The target was a putative arsenate reductase from Candidatus Pelagibacterales. Its binding site lay mainly along a helix near the C-terminus, taking in the loop before it and parts of neighbouring helices.

Target sequence: MKKLLFVCTGNSHRSILAESVVNKYHKDKFIGYSAGSKPSGIINKYVIKYLNENNFDTKNLSSKNFNKFLDDKTIFDQVFTVCNNASDEVCPVWPSPEKIVHWDIEDPVYVINDLEKSDKPNREELISIEIHKTYSNLETRINDWIKNYEK

Starting minibinder, 75 residues: SAEEELRRAVRRAARRNPKVREEVVEQMVDMFRQARRLGNGERYIQFHRRFFKKHGASEEEIEEGVRKARAFLAQ

Backbone model:
Amino acid sequence: MKKLLFVCTGNSHRSILAESVVNKYHKDKFIGYSAGSKPSGIINKYVIKYLNENNFDTKNLSSKNFNKFLDDKTIFDQVFTVCNNASDEVCPVWPSPEKIVHWDIEDPVYVINDLEKSDKPNREELISIEIHKTYSNLETRINDWIKNYEK
Amino acid sequence: SAEEELRRAVRRAARRNPKVREEVVEQMVDMFRQARRLGNGERYIQFHRRFFKKHGASEEEIEEGVRKARAFLAQ
């Protein structure tokens, strides 16, 4: 089983979605993990809602610092940074930073926070669409990476 | 245009739910623009079906939206 780590800043949105894609659709060959460079400690409630509505297992998801894995000396077959801030914080301290794959995925948190605070009666619908767009971008990139890995 | 036909079908699927206003219609169309750029249309079609089923569209309205989405994605 190959171990894949996804790192973003908060470990609340993008990296959680990426870990979930791997563990639902690629679990025969891969194990997905996630971490944050500055974890909030809480997964975004709309991300959890989206995952539950789409039949993902959310029981073991958590927001945690990537230092947990450095301290445990966990070995990953591939590390992905999914935002620029995570790349800047992971690369200086990771054992083989030249092997890290970087994907610049737009951060949905500001759009979601703005919608949540708005007066819009359809804000939950708009939030759902935004999360689906982020999820699908990550799923496409993960599927493309796995396809090339399995040559 | 295939995009205008898609917008009309999405608007028709949205007509019975007051929470689904023009802004949601436009975001759904924008979602399919992203799907075309990524080449990942089936995940978005599944989302379209679940979304409108949850918001009270008929099966006929949903499937018309799917047909127009497939035509748009093929461009």
């Amino acid at each position: 089983m190959k171990k894949l780590l996804f790192v973003c800043t908060g470990n609340s949105h993008r990296s959680i979605l990426a870990e979930s894609v791997v563990n639902k659709y690629h679990k025969d060959k891969f194990i997905g993990y996630s971490a944050g460079s500055k974890p909030s400690g809480i997964i975004n409630k709309y991300v959890i809602k989206y995952l539950n509505e789409n039949n993902f297992d959310t029981k073991n998801l958590s927001s945690k610092n990537f230092n947990k894995f450095l301290d445990d000396k966990t070995i990953f077959d591939q590390v992905f940074t999914v935002c620029n801030n995570a790349s800047d914080e992971v690369c200086p301290v990771w054992p083989s930073p030249e092997k890290i794959v970087h994907w610049d995925i737009e951060d949905p948190v500001y759009v979601i926070n703005d919608l949540e605070k708005s007066d819009k009666p359809n804000r939950e619908e708009l939030i759902s669409i935004e999360i689906h767009k982020t999820y699908s971008n990550l799923e496409t990139r993960i599927n493309d990476w796995i396809k090339n890995y399995e040559k | 245009s295939a995009e205008e036909e898609l917008r009309r079908a999405v608007r028709r699927a949205a007509r019975r739910n007051p929470k689904v206003r023009e802004e949601v219609v436009e975001q759904m169309v924008d979602m399919f623009r992203q799907a075309r750029r990524l080449g990942n249309g089936e995940r978005y079609i599944q989302f379209h079906r679940r979304f409108f089923k949850k918001h009270g569209a008929s099966e006929e309205e949903i499937e018309e939206g799917v047909r127009k989405a497939r035509a748009f994605l093929a461009q």

The binder laid its second and third helices across the target's L126, I129 and H132, a patch bordered by the charged target residues E53, K120, E125, K133 and E139. All structures and affinity changes described here were computed, with no experimental measurement behind them.

The first mutant was Q27A/Q46E. In helix 2, Q27 had rested against the target's L126 and I129, while Q46 in helix 3 had no stable partner on the target. Predicted affinity rose sharply, and both edits were carried forward. A27 kept only the I129 contact, and E46 made no lasting one. The contacts did not explain the gain, and this mutant could not separate the two edits.

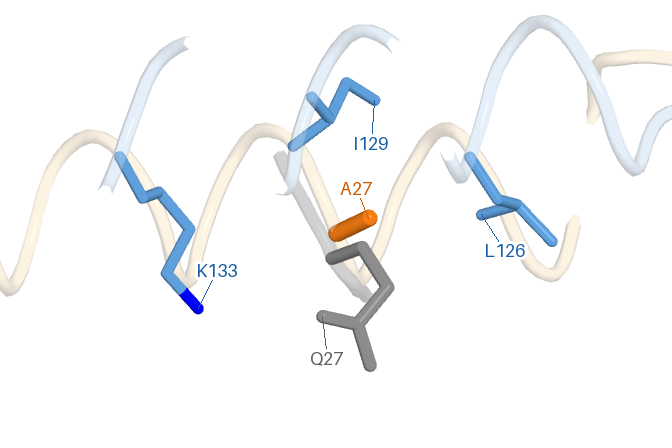
Q27A beside target L126, I129 and K133, with the old side chain gray, the new one orange and the target's residues blue. Throughout, dashed lines are the polar contacts of just the one model drawn; the description keeps to bonds found in a majority of the models.

F47L changed a helix 3 ring seated among the target's Y50, S128, I129 and H132. Relative to the best design so far, predicted affinity fell steeply. Leucine reached only H132, which suggested that a smaller, branched side chain could not fill the space.

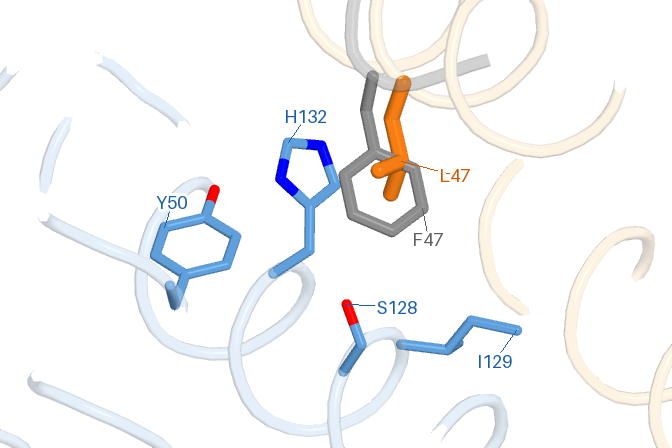
F47L among target Y50, S128, I129 and H132.

K54R replaced a helix 3 lysine that formed a salt bridge with target E53 and lay near the like-charged target K49. Predicted affinity held steady, and the lysine stayed. Arginine kept the bridge and avoided K49, so that repulsion had probably cost little.

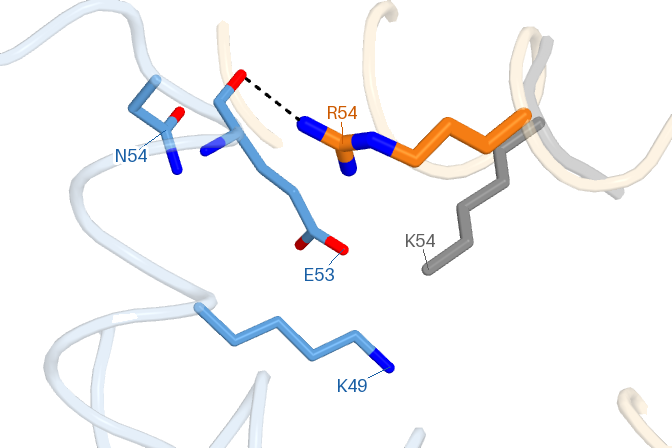
K54R near target K49, E53 and N54.

In L38K/H55R, the helix 2 leucine had touched target T140, and the helix 3 histidine had hydrogen-bonded to target E125. A large fall in predicted affinity followed. K38 only grazed target N137, while R55 formed a salt bridge with E125. Elsewhere, binder K19 lost its backbone hydrogen bond to target N122. The new bridge apparently did not offset the disturbance, though neither edit could be blamed alone.

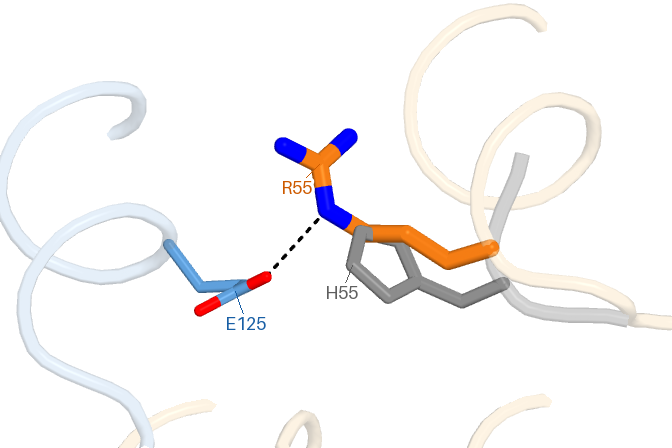
H55R beside target E125.

R43W altered a helix 3 arginine that lay against target Y25 and paired with target E139. Predicted affinity dropped far below that of the best design so far. The tryptophan hydrogen-bonded to the target's Y50 and H132 and touched its N54 and Y135, giving up both former partners. The rigid, bulky ring may have fitted poorly despite these new contacts.

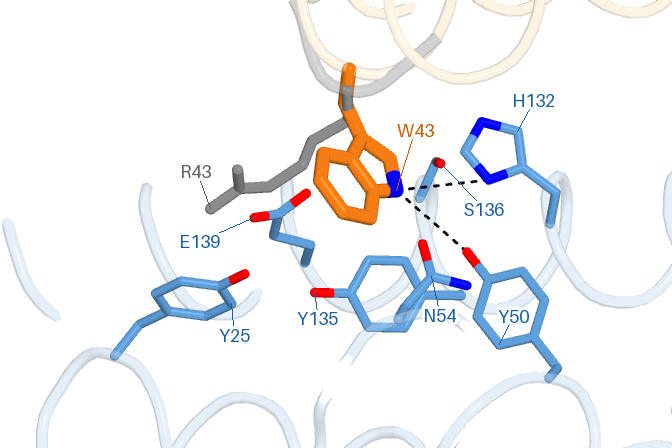
R43W with target Y25, Y50, H132, Y135 and E139.

V24W/F47S combined an edit in helix 2, where valine touched target N122, with replacement of the ring lying on target Y50, S128, I129 and H132. Predicted affinity fell heavily, and the binder could not be placed reliably on the target. There were thus no new contacts to interpret, although F47L made the missing ring a plausible contributor.

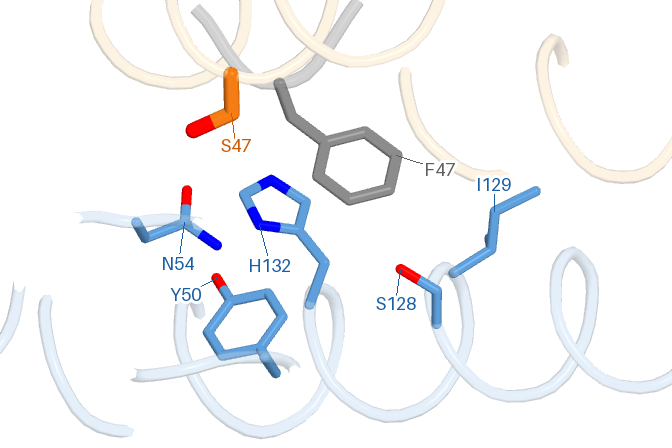
F47S, overlaid on the earlier design's pose, with target Y50, S128, I129 and H132.

R21D reversed the charge of a binder loop residue that had no persistent contact with the target. Predicted affinity rose, making this the best design so far. D21 settled against target N122 and hydrogen-bonded to it, while binder K19 and V24 gained contact with target E125. A short carboxylate was probably well placed to accept a hydrogen bond from the target's loop.

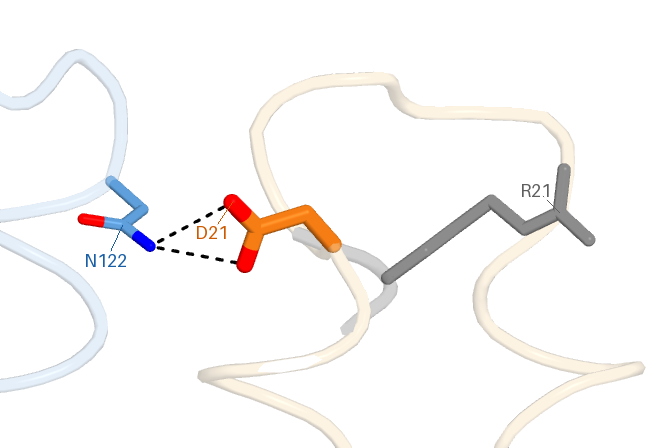
R21D beside target N122.

Y44G removed a helix 3 side chain that leaned on target H132 and S136. The result was a rise in predicted affinity, and the edit was kept. Glycine hardly reached H132, but binder Q34 gained a hydrogen bond to the backbone of target K133, binder N40 gained one to target S136, and binder F51 met target I129. The tyrosine may have propped the two surfaces apart.

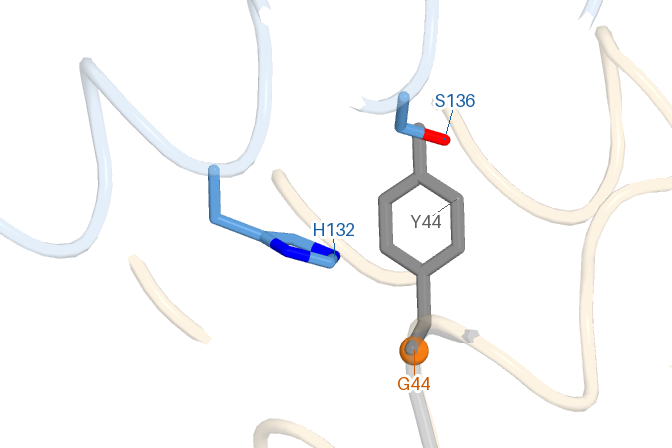
Y44G facing target H132 and S136.

R50N/H55N shortened or reshaped two helix 3 side chains, which had hydrogen-bonded to target N54 and E125 respectively. Predicted affinity was essentially unchanged, and neither edit was adopted. N50 preserved the bond to N54, whereas N55 only brushed E125. The histidine's hydrogen bond therefore seemed dispensable, at least in this pairing.

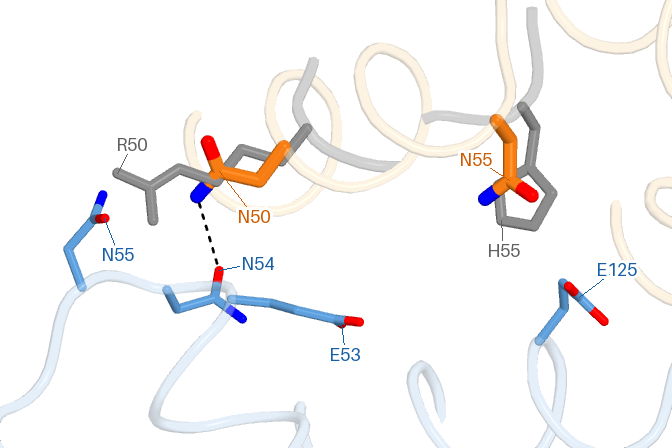
R50N/H55N with target E53, N54, N55 and E125.

K19Y/V24W introduced two aromatic rings. The loop residue K19 had touched target E125, and V24 had nestled against target N122, E125 and L126. Predicted affinity fell. Y19 met target P121 and made a backbone hydrogen bond to N122, while W24 spread across target E125, L126 and I129. Binder D21 and E23 both lost interactions with N122, so the added bulk may have displaced this end of the binder, with each edit's share unknown.

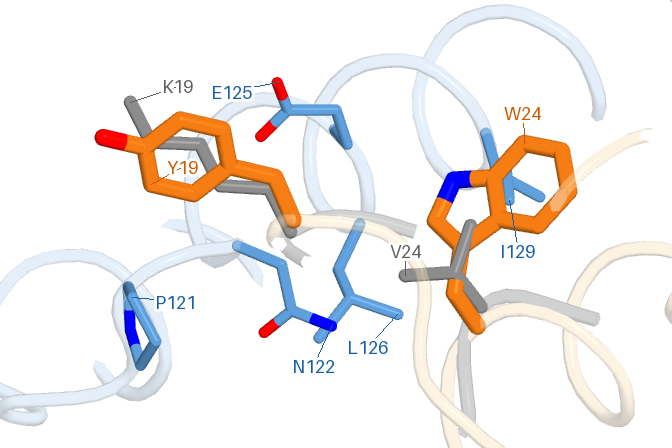
K19Y/V24W near target P121, N122, E125, L126 and I129.

K19Q/R43V removed two positive charges, one beside target E125 and the other against target Y25 and E139. No clear shift in predicted affinity resulted, and the best design so far stood. Q19 hydrogen-bonded to the backbone of target P121, and V43 touched target Y135. Unless the edits offset each other, the E139 salt bridge was not essential, which pointed to size or shape as the trouble with R43W.

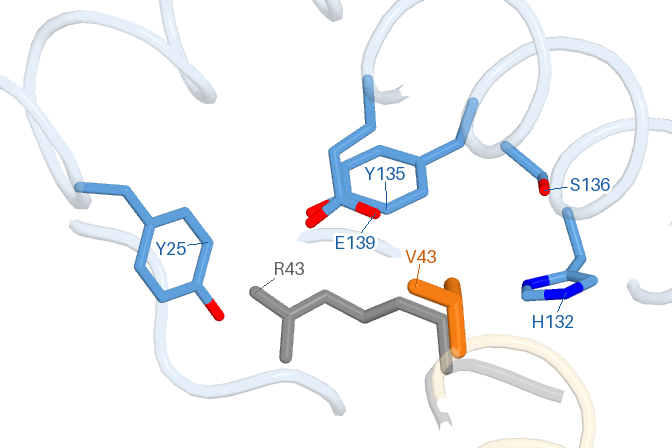
R43V with target Y25, H132, Y135 and E139.

K19V changed only the loop lysine that lay on target E125. Predicted affinity stayed level, so the edit was left out. Valine contacted target P121, N122 and E125, but extra contact at this edge of the site seemed to be worth little.

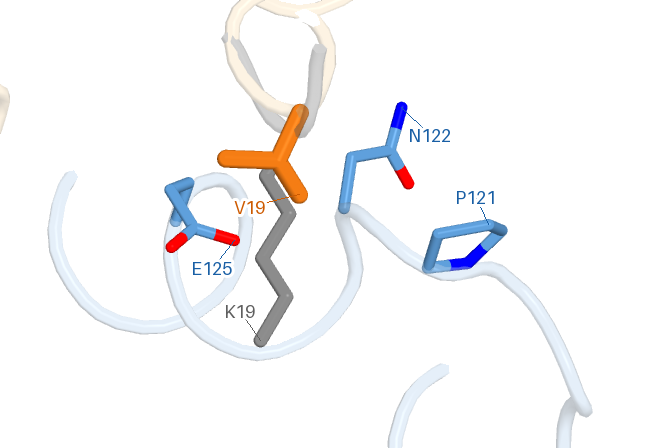
K19V beside target P121, N122 and E125.

Q34M replaced a helix 2 glutamine that lay along target K133 and hydrogen-bonded to its backbone. This left predicted affinity about where it was, and Q34 was retained. Methionine lay against target K133 and N137, perhaps making up in packing what it lost in hydrogen bonding.

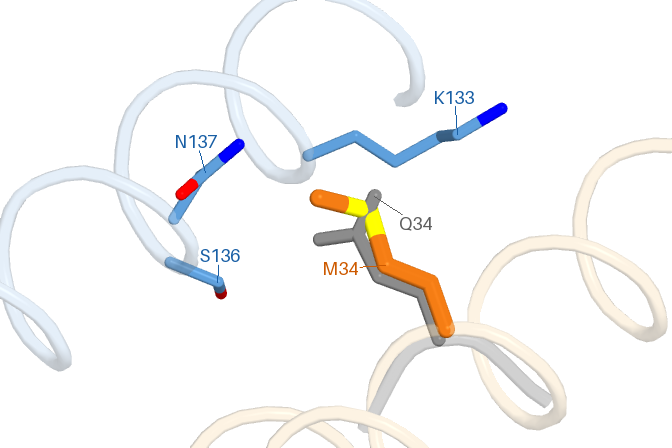
Q34M near target K133, S136 and N137.

G44A added a methyl group where glycine had just skimmed target H132. Predicted affinity neither rose nor fell appreciably, and glycine stayed. Alanine made the same faint contact, suggesting that the benefit at this position came from smallness and did not require glycine's flexibility.

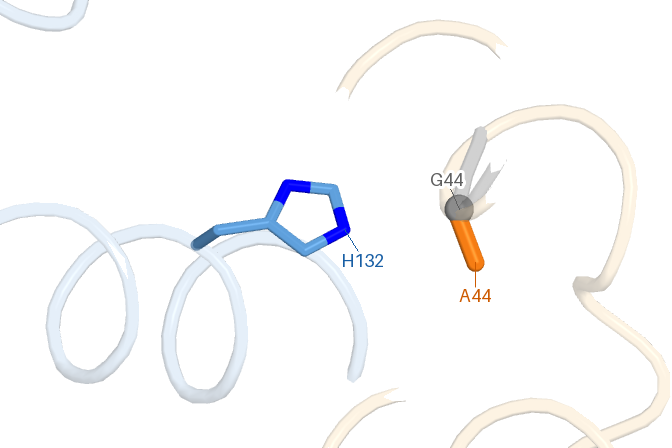
G44A facing target H132.

F51S exchanged a helix 3 ring resting on target E125 and I129 for a small polar group. The mutant roughly matched the best design so far in predicted affinity and was not carried forward. Serine had no lasting contact with the target, and binder H55 lost its hydrogen bond to E125. The contacts did not explain why these losses were tolerated.

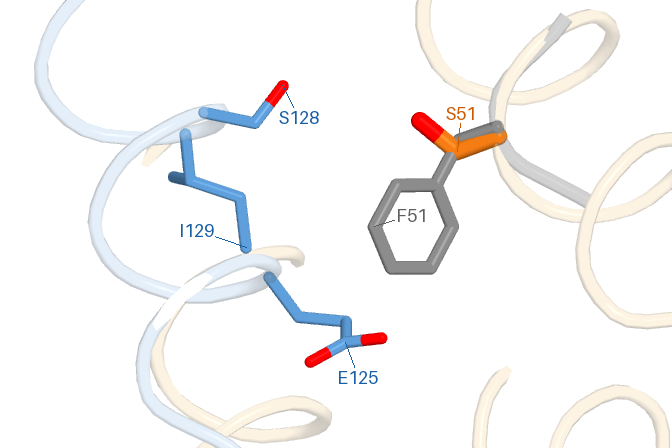
F51S with target E125, S128 and I129.

F47S, now on its own, replaced the ring that spanned target Y50, S128, I129 and H132. Predicted affinity declined. Serine, like leucine, retained only H132. Since a polar and a nonpolar replacement both fared worse, the position probably depended on the ring's breadth and shape.

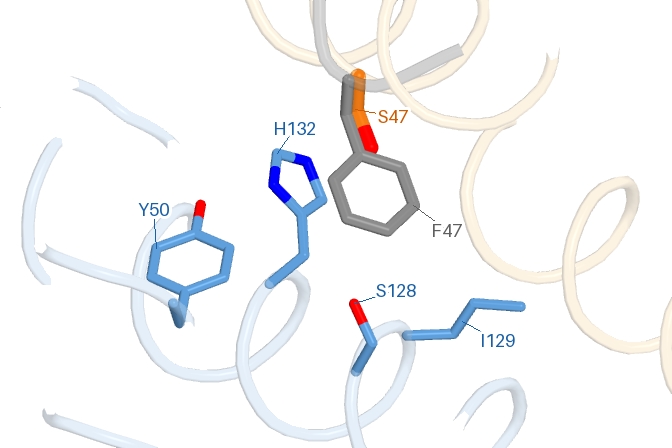
F47S among target Y50, S128, I129 and H132.

L38D placed an acid where leucine had touched target N137 and T140. There was little change in predicted affinity, and leucine remained. Aspartate made only glancing contact with both, so leucine's packing appeared to matter little. Its loss alone was thus an unlikely explanation for L38K/H55R.

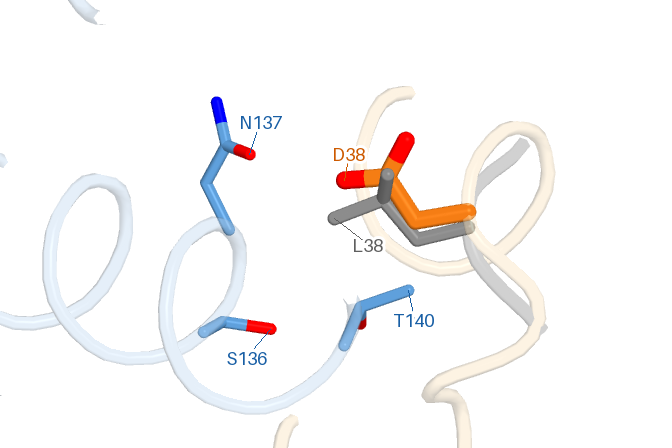
L38D near target S136, N137 and T140.

A27Q restored the starting glutamine where alanine touched target I129. Predicted affinity was much the same, and alanine was kept. Q27 regained target L126, while binder D21 no longer rested against target N122. This hinted that Q46E had mattered more in the first mutant, but Q46E was never tested alone and the design had changed in between.

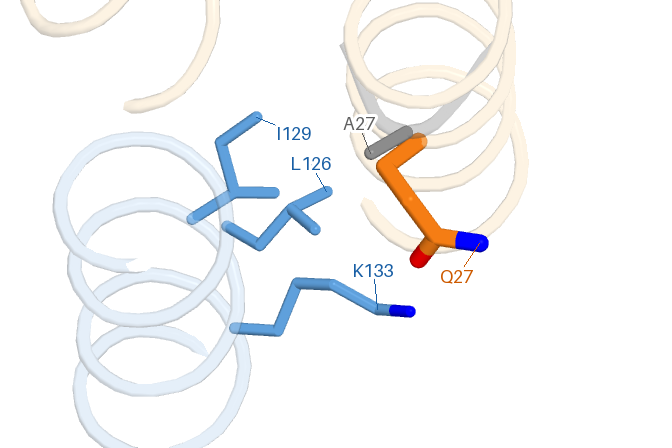
A27Q beside target L126, I129 and K133.

The best design overall was R21D/Q27A/Y44G/Q46E, with a confidently modelled interface and a predicted affinity far above that of the start.

Its sequence: SAEEELRRAVRRAARRNPKVDEEVVEAMVDMFRQARRLGNGERGIEFHRRFFKKHGASEEEIEEGVRKARAFLAQ

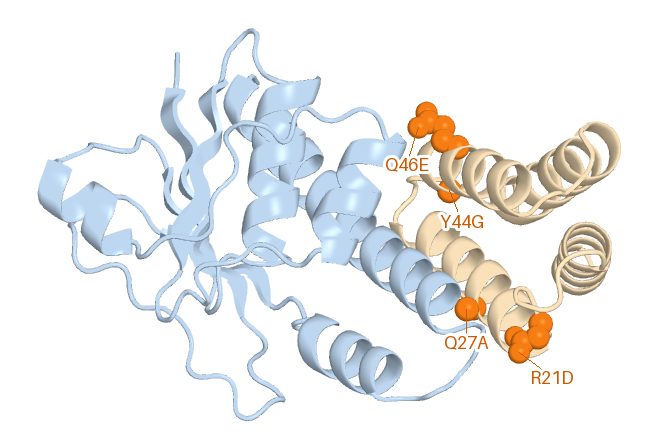
The whole complex, with the target pale blue, the binder pale orange and the side chains that differ from the start as orange spheres.

Against this target, the predictions favored phenylalanine at binder position 47, covering the target's Y50, S128, I129 and H132, and a very small residue, glycine or alanine, at nearby position 44. They also favored aspartate at 21, hydrogen-bonded to target N122. A27 and E46 were beneficial as a pair, although glutamine later served about as well at 27. In the model, binder M28 and M31 covered target I129 and H132, and binder E23 and D30 formed salt bridges with target K120 and K133, but none of these was varied. Binder positions 19, 34, 38, 43, 50, 51, 54 and 55 each accepted at least one replacement, so a visible contact was not always an important one. The predictions argued against shrinking F47, against large aromatic rings at 43 or 44, and against the combinations L38K/H55R and K19Y/V24W.